User: A tyrosine on one of the target's helices stands out at this site, among histidines and basic side chains. The target is a PadR-type transcription regulator from Bacillales, possibly just one domain, and the binder is an 86-residue minibinder.

Target: MSIQIVILGLLKEKEYHPYEMKKVILEHKWDQLFPVTDGNLYHAIRKLEKHKWIQAEKQEQVNNRPNRTVYQITDEGKHQLSEEIIEVFKKRMPEPRSLYPALLFIESPEIPAASEHIKAWISELKAESELQHDYQSVIPNLIQEHYKGLNEFYMNWFMKILQALEEKK

Starting binder: GVENMNPTEMKLYRVYLRYLARVRRIGRERDISAAPEEAREVFAQTIKYGNEAERTGDIDPYFVDAMMMDIVKFLDLIGDDEVDDD

Here is the predicted structure of the unmutated complex.
Amino acid sequence: MSIQIVILGLLKEKEYHPYEMKKVILEHKWDQLFPVTDGNLYHAIRKLEKHKWIQAEKQEQVNNRPNRTVYQITDEGKHQLSEEIIEVFKKRMPEPRSLYPALLFIESPEIPAASEHIKAWISELKAESELQHDYQSVIPNLIQEHYKGLNEFYMNWFMKILQALEEKK
Amino acid sequence: GVENMNPTEMKLYRVYLRYLARVRRIGRERDISAAPEEAREVFAQTIKYGNEAERTGDIDPYFVDAMMMDIVKFLDLIGDDEVDDD
Repeated sequence: MSIQIVILGLLKEKEYHPYEMKKVILEHKWDQLFPVTDGNLYHAIRKLEKHKWIQAEKQEQVNNRPNRTVYQITDEGKHQLSEEIIEVFKKRMPEPRSLYPALLFIESPEIPAASEHIKAWISELKAESELQHDYQSVIPNLIQEHYKGLNEFYMNWFMKILQALEEKK
Repeated sequence: GVENMNPTEMKLYRVYLRYLARVRRIGRERDISAAPEEAREVFAQTIKYGNEAERTGDIDPYFVDAMMMDIVKFLDLIGDDEVDDD
């Protein structure tokens, strides 16, 4: 789940209330890059807490209001974050934007495994782009043209990602 | 206390209190068949009111956090663990 990577990634840097994490997502326009809703944020926080990947630090109740809760990442949560990042690249989801949370939070420990998966993905896209068919019809041939163009764009994009990851290593 | 809430926070808190009263009633009567739908409806209303009040600056956003986490914990306790993308 892409929202889990964002939560763990933010909490790796510092403690946050849920609202503060929502503010960071909006300030960076990440809600425009990948699906994030208020509903899936709060559900994901609860799920991560149940797994003990994050933990709540309760604050004293003020004026009979519900408690304000600050969350922090655990050691198990840091390990899970690393595994989730690598798994995103291993899955090779057909929609490359599913990679955005993993790319935003990848660090040196994850780079070797993620890079191997990206290289294999580039090879797969290249093989798919070498398949050519004349459908003898305008619309089907335009669809093929668009598909091959997307594959070429993603191959070039992944090559740039690999270079950036090598420099970050 | 309630004496420290503005009128918008008070409206949202009343929605939350009605939710708590319904949940408590369901628990006493052991009829939990409708609880997930009712909790999801209050969850959606809390988001809607919270977003509207937040846009106008009329509510403490940490108050919304606390209510949302309480509702999510209840949904988890009754076994409704469908994490929907909305």

How does the binder meet that tyrosine, Y42?

Expert: The structures and binding outcomes here are all computational estimates, and none has been measured. The binder's third helix lies across target Y42, touching it through D65, M68, M69 and V72, while its second helix reaches target Y19, K22 and D38. Each variant carries substitutions in the binder and is compared with the parent, the best design so far.

User: Is F43Q/I47T/N51R harmful or helpful?

Expert: Neither, the predictions suggest, so the parent stays. Binder Q43 hydrogen-bonds to target H43, where the phenylalanine rested against G39 and H43. T47 loses the isoleucine's contact with target D38, and R51 trades hydrogen bonds to target K22 and D38 for a salt bridge to D38. Gains and losses may cancel.

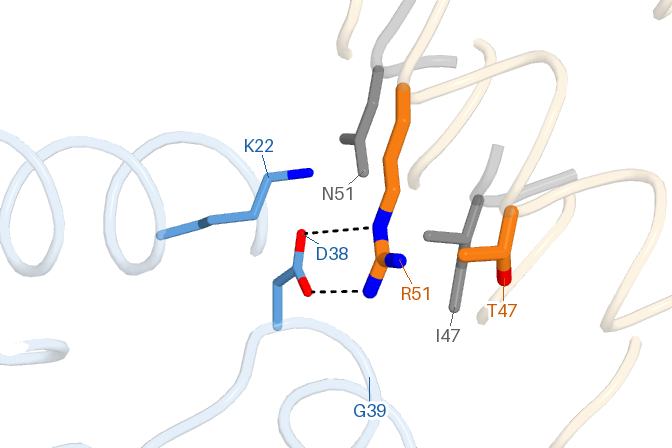
N51R and I47T near target K22, D38 and G39, with old side chains gray, new ones orange and target residues blue. Each close-up shows one of several predicted models, with close polar atoms joined by dashes; some don't hold up in repeat predictions, and the text doesn't count them.

User: Rate G1N/E54K: helps, hurts, or neutral?

Expert: It hurts predicted binding and is dropped. In the parent, binder G1 makes a backbone hydrogen bond with target N63, while E54 hydrogen-bonds to target Y19 and pairs with K22. The variant cannot be placed reliably, so its contacts are unknown. A lysine facing target K22 would plausibly turn attraction into repulsion, though G1N may contribute.

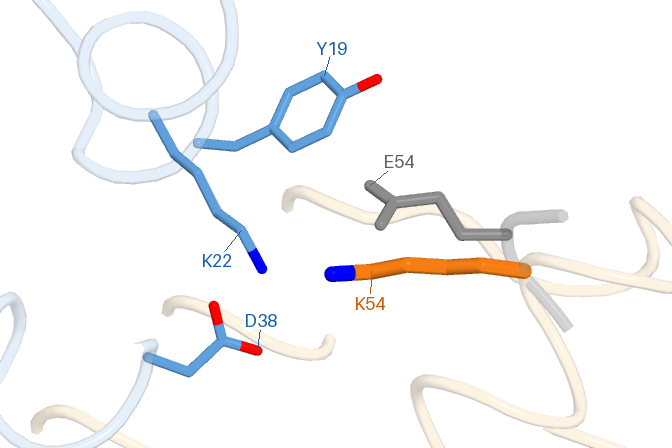
E54K beside target Y19, K22 and D38.

User: Would the E54R/F63L/K73D variant outcompete the parent for the target?

Expert: No, it is predicted to lose, and its placement is uncertain. Binder position 54 again turns positive beside target K22. The other substitutions alter F63, which leans on target P66, and K73, which lies along target R46. The charge reversal is a shared suspect, but it isn't isolated.

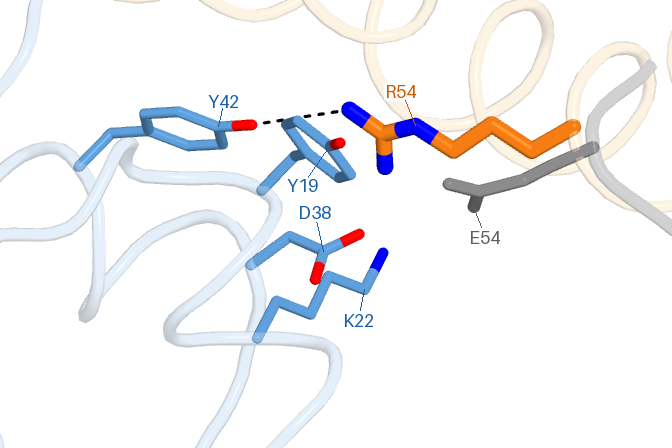
E54R with target Y19, K22, D38 and Y42.

User: Assume I47Y/D60E were introduced. Is binding predicted to drop?

Expert: No, it's predicted to stay about level, and the parent is kept. Binder Y47 extends the isoleucine's contact with target D38 to G39 and Y42. However, E60 only grazes target R65, whereas the shorter aspartate formed salt bridges with R65 and R68. Extra packing may offset the lost charge pairing.

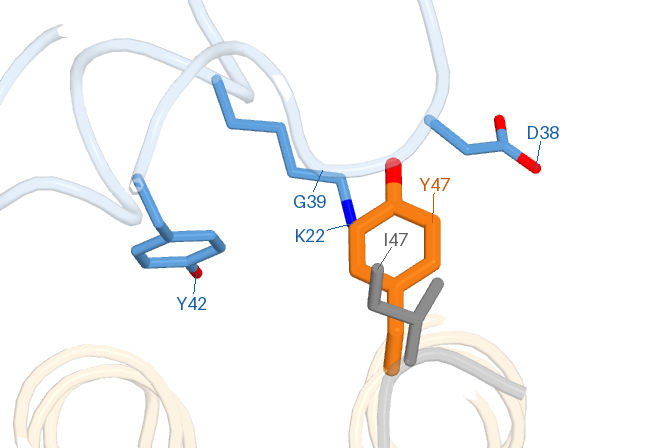
I47Y among target K22, D38, G39 and Y42.

User: What's the binding verdict on D65F/D76Q/D85T?

Expert: Unfavorable: weaker predicted binding, with no dependable arrangement, so it is set aside. Binder D65 hydrogen-bonds to target Y42 and the backbone of Y19, which a phenylalanine side chain cannot do. Binder D76 pairs with target R46 and K50, and glutamine lacks that charge. D85 only skims target T37 and N40, so the first two losses seem the likelier causes.

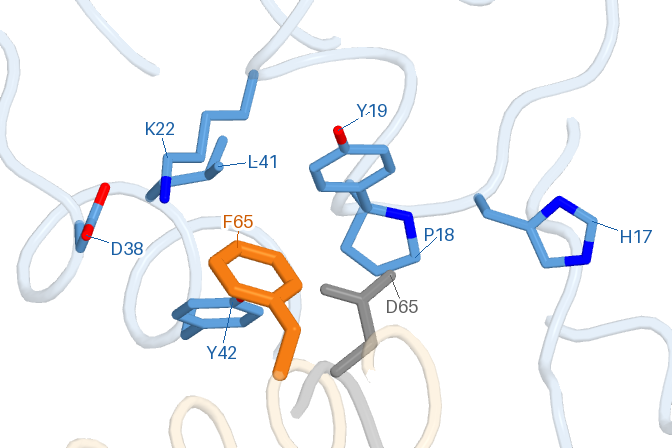
D65F, with the variant overlaid on the parent's pose, near target H17, P18, Y19, K22, D38 and Y42.

User: Does Y13W/D84E do harm or good?

Expert: Apparently neither in the predictions, so the parent stands. Binder W13 reaches target P66, where the tyrosine had no lasting contact. Position 84 stays off the target with either acid. The added contact brings no evident gain.

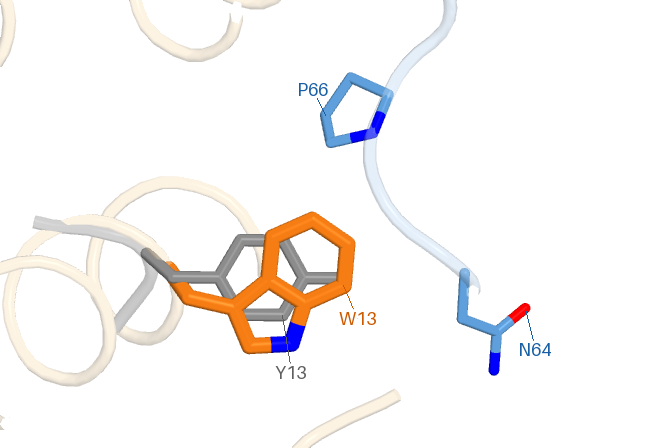
Y13W near target N64 and P66.

User: How does F43W/A66V/D76S rate?

Expert: It hurts, by the predictions, and is discarded without a trustworthy model of its complex. Serine at binder position 76 cannot keep the salt bridges to target R46 and K50. Tryptophan adds bulk where binder F43 meets target G39 and H43, as does valine where binder A66 meets target P66. Lost charge or crowding could be responsible.

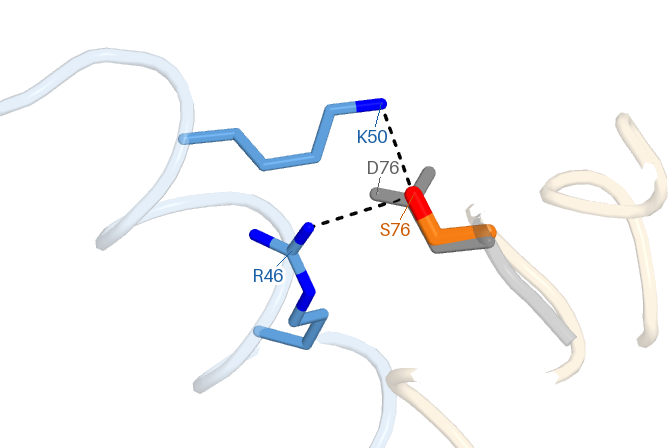
D76S facing target R46 and K50.

User: Would E54R/F63W/V83I beat the parent?

Expert: No, it would be expected to lose, and its position on the target is unresolved. Binder F63, against target P66, and V83, against target H43, both grow. Position 54 again swaps its acid for a base beside target K22. That recurrence suggests the parent's arrangement disfavors positive charge there, although the reversal always has companions.

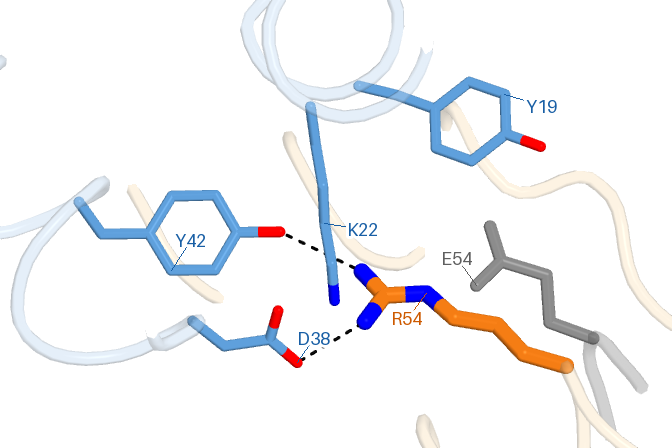
E54R alongside target Y19, K22, D38 and Y42.

User: With F63P/M69L/D85I in place, is binding predicted to drop?

Expert: No, it's predicted to rise greatly, and this variant becomes the parent. Binder L69 keeps the methionine's contact with target Y42 but exchanges I45 and R46 for P18, T69 and Y71. P63 touches target R65 instead of P66, and I85 gives up the aspartate's faint contacts.

The whole binder also resettles. Its first helix brings T8 against target L26, and L12 against target Y19 and D38. Binder N4 and E9 release target R65, and F43 leaves target G39. The new seating may explain the gain, but no single substitution can be credited.

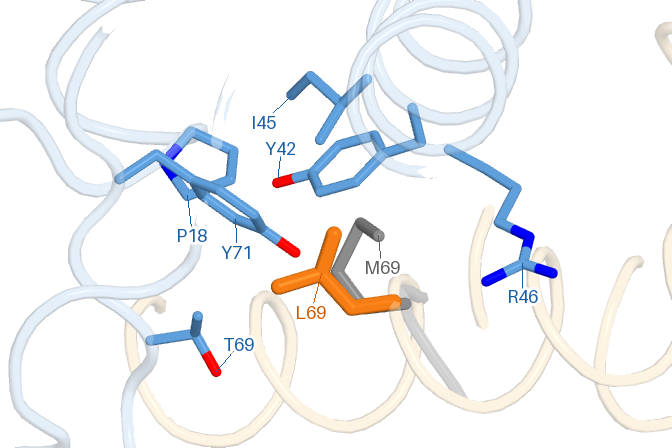
M69L amid target P18, Y42, I45, R46, T69 and Y71.

User: What's the verdict on P61I/Y62D/L69M?

Expert: Favorable: stronger predicted binding, making this the new parent. Binder I61 rests on target Y19, as the proline did. D62 gives up the tyrosine's contacts with target H17 and E20 but forms a salt bridge with R68. The flexible M69 regains target I45 and R46 while keeping P18, Y42 and Y71, though it loses T69. Binder P63 now meets target P66. Both charge pairing and a better fit could contribute.

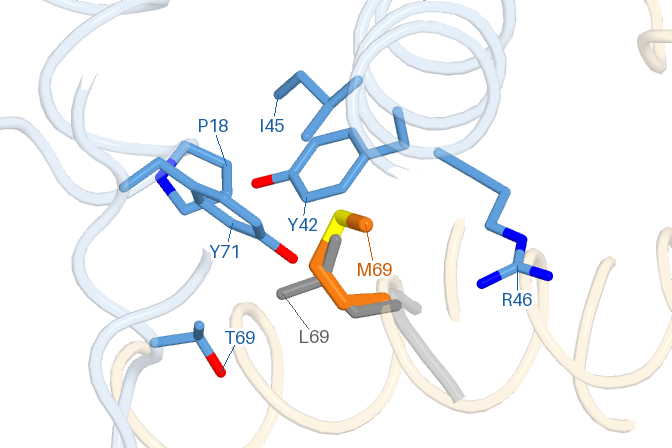
L69M amid target P18, Y42, I45, R46, T69 and Y71.

User: Is Y19E/D65Q/D86L harmful or helpful?

Expert: Very harmful, the predictions indicate, so the parent remains. No convincing complex emerges. The binder's own Y19 had lain against target H43 and hydrogen-bonded to it. Binder D65 had hydrogen-bonded to target H17, Y42 and the Y19 backbone, and the longer, neutral glutamine may fit that niche poorly. D86L removes a like charge near target D38, but any relief appears to be outweighed.

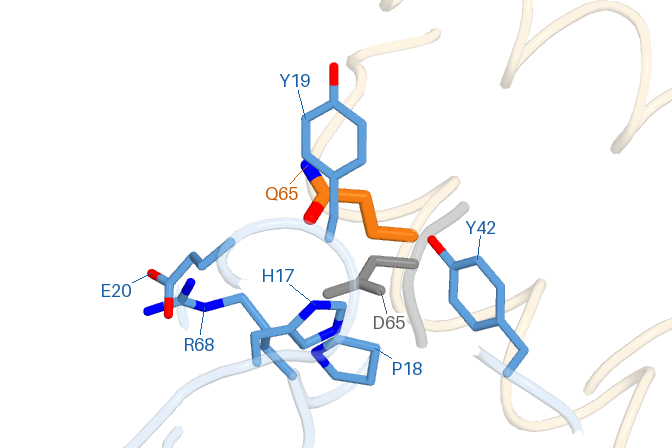
D65Q with target H17, P18, Y19, E20, Y42 and R68.

User: Rate V15T/P63F: helps, hurts, or neutral?

Expert: It helps predicted binding, and both substitutions carry forward. Threonine is about valine's size, so binder T15 keeps the contact with target D38 while its hydroxyl adds a hydrogen bond. F63 covers target R65 as well as P66. Binder Y49 also gains contact with target N64 and R65, and D58 forms a backbone hydrogen bond with R65. Either substitution, or both, may account for the improvement.

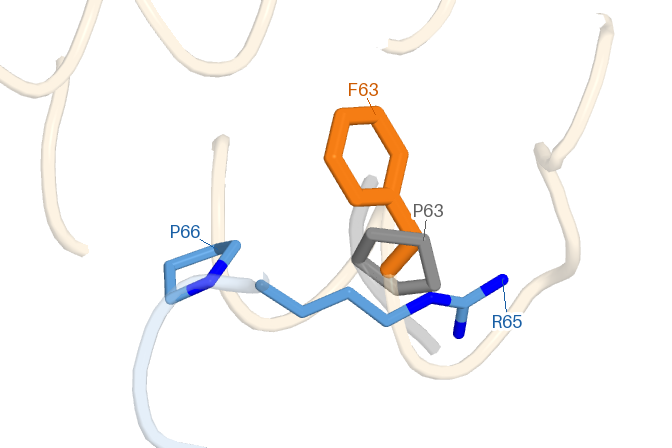
P63F against target R65 and P66.

User: Would M68R/D70A outcompete the parent?

Expert: No, it is predicted to lose badly and isn't kept. Binder M68 sat against target Y42, whereas R68 merely brushes target D38. A70 loses the aspartate's slight touch on target P66. Binder T8 also leaves target Y19, and T15 leaves D38. Putting a charge in place of the nonpolar contact with the tyrosine probably unsettles the interface, although D70A isn't excluded.

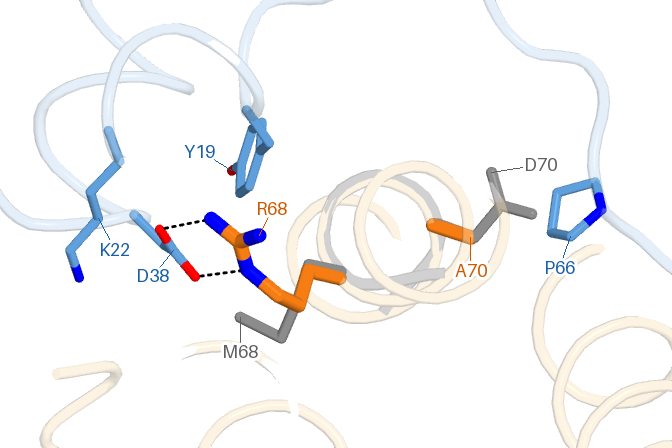
M68R and D70A, with the parent overlaid on the new pose, near target Y19, K22, D38 and P66.

User: Assume K11L/D65L were introduced. Is binding predicted to drop?

Expert: Yes, it's predicted to drop steeply, so the parent holds. Binder L11 loses the lysine's salt bridge to target D38, along with a like-charge approach to K22. L65 touches target Y19 and E20 but cannot make the aspartate's hydrogen bonds. The binder slides, with T8 and E9 moving to target E27 and K23 respectively, and both leave target Y19, as does L12. The lost polar contacts plausibly held it in register.

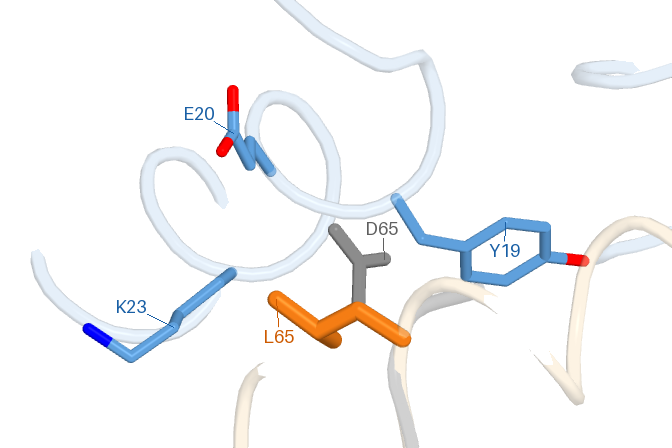
D65L, with the parent overlaid on the new pose, beside target Y19, E20 and K23.

User: What's the binding verdict on K48Y/A66V/L77D?

Expert: Unfavorable: far weaker predicted binding and no credible placement, so it is dropped. Binder K48 and L77 only graze target N64 and R46 respectively, while A66 nestles against target P66 and R68. Valine may be too large there, which fits the earlier A66V variant. L77D could also disturb the binder's own helix, so the cause stays open.

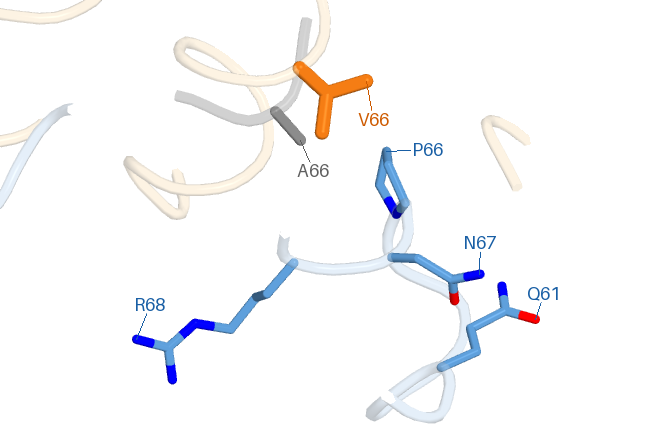
A66V near target Q61, P66, N67 and R68.

User: Which design is best overall, and what does this target want?

Expert: The best is the parent that V15T/P63F produced. It has a confidently modelled interface and is predicted to bind far better than the start. With F63 and M69 restored, its net substitutions are V15T/P61I/Y62D/D85I.

Final binder: GVENMNPTEMKLYRTYLRYLARVRRIGRERDISAAPEEAREVFAQTIKYGNEAERTGDIDIDFVDAMMMDIVKFLDLIGDDEVDID

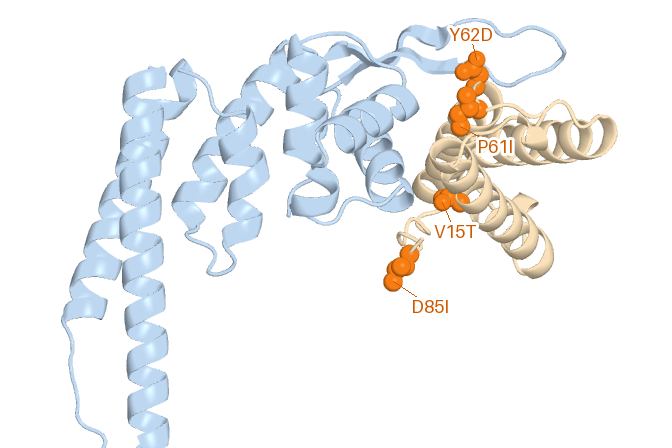
The final complex, with the target pale blue, the binder pale orange and side chains that differ from the start shown as orange spheres.

The predictions favor nonpolar side chains around target Y42 and Y19, supplied by binder L12, I61, M68, M69 and V72. Within that patch they favor aspartate at binder position 65, hydrogen-bonding to target Y42 and the Y19 backbone. Around it, they favor acids at binder positions 60, 62 and 76, facing target R65, R68, and R46 with K50 respectively. Binder K11 and T15 offer a positive charge and a hydroxyl to target D38, and the binder's Y19 hydrogen-bonds to target H43. Target P66 is met by binder F63 and the small A66.

Since substitutions always come in groups, the cautions are inferences. The predictions disfavor variants that replace binder D65 or D76, put arginine at 68 or valine at 66, or, in the starting arrangement, place a positive charge at 54 beside target K22.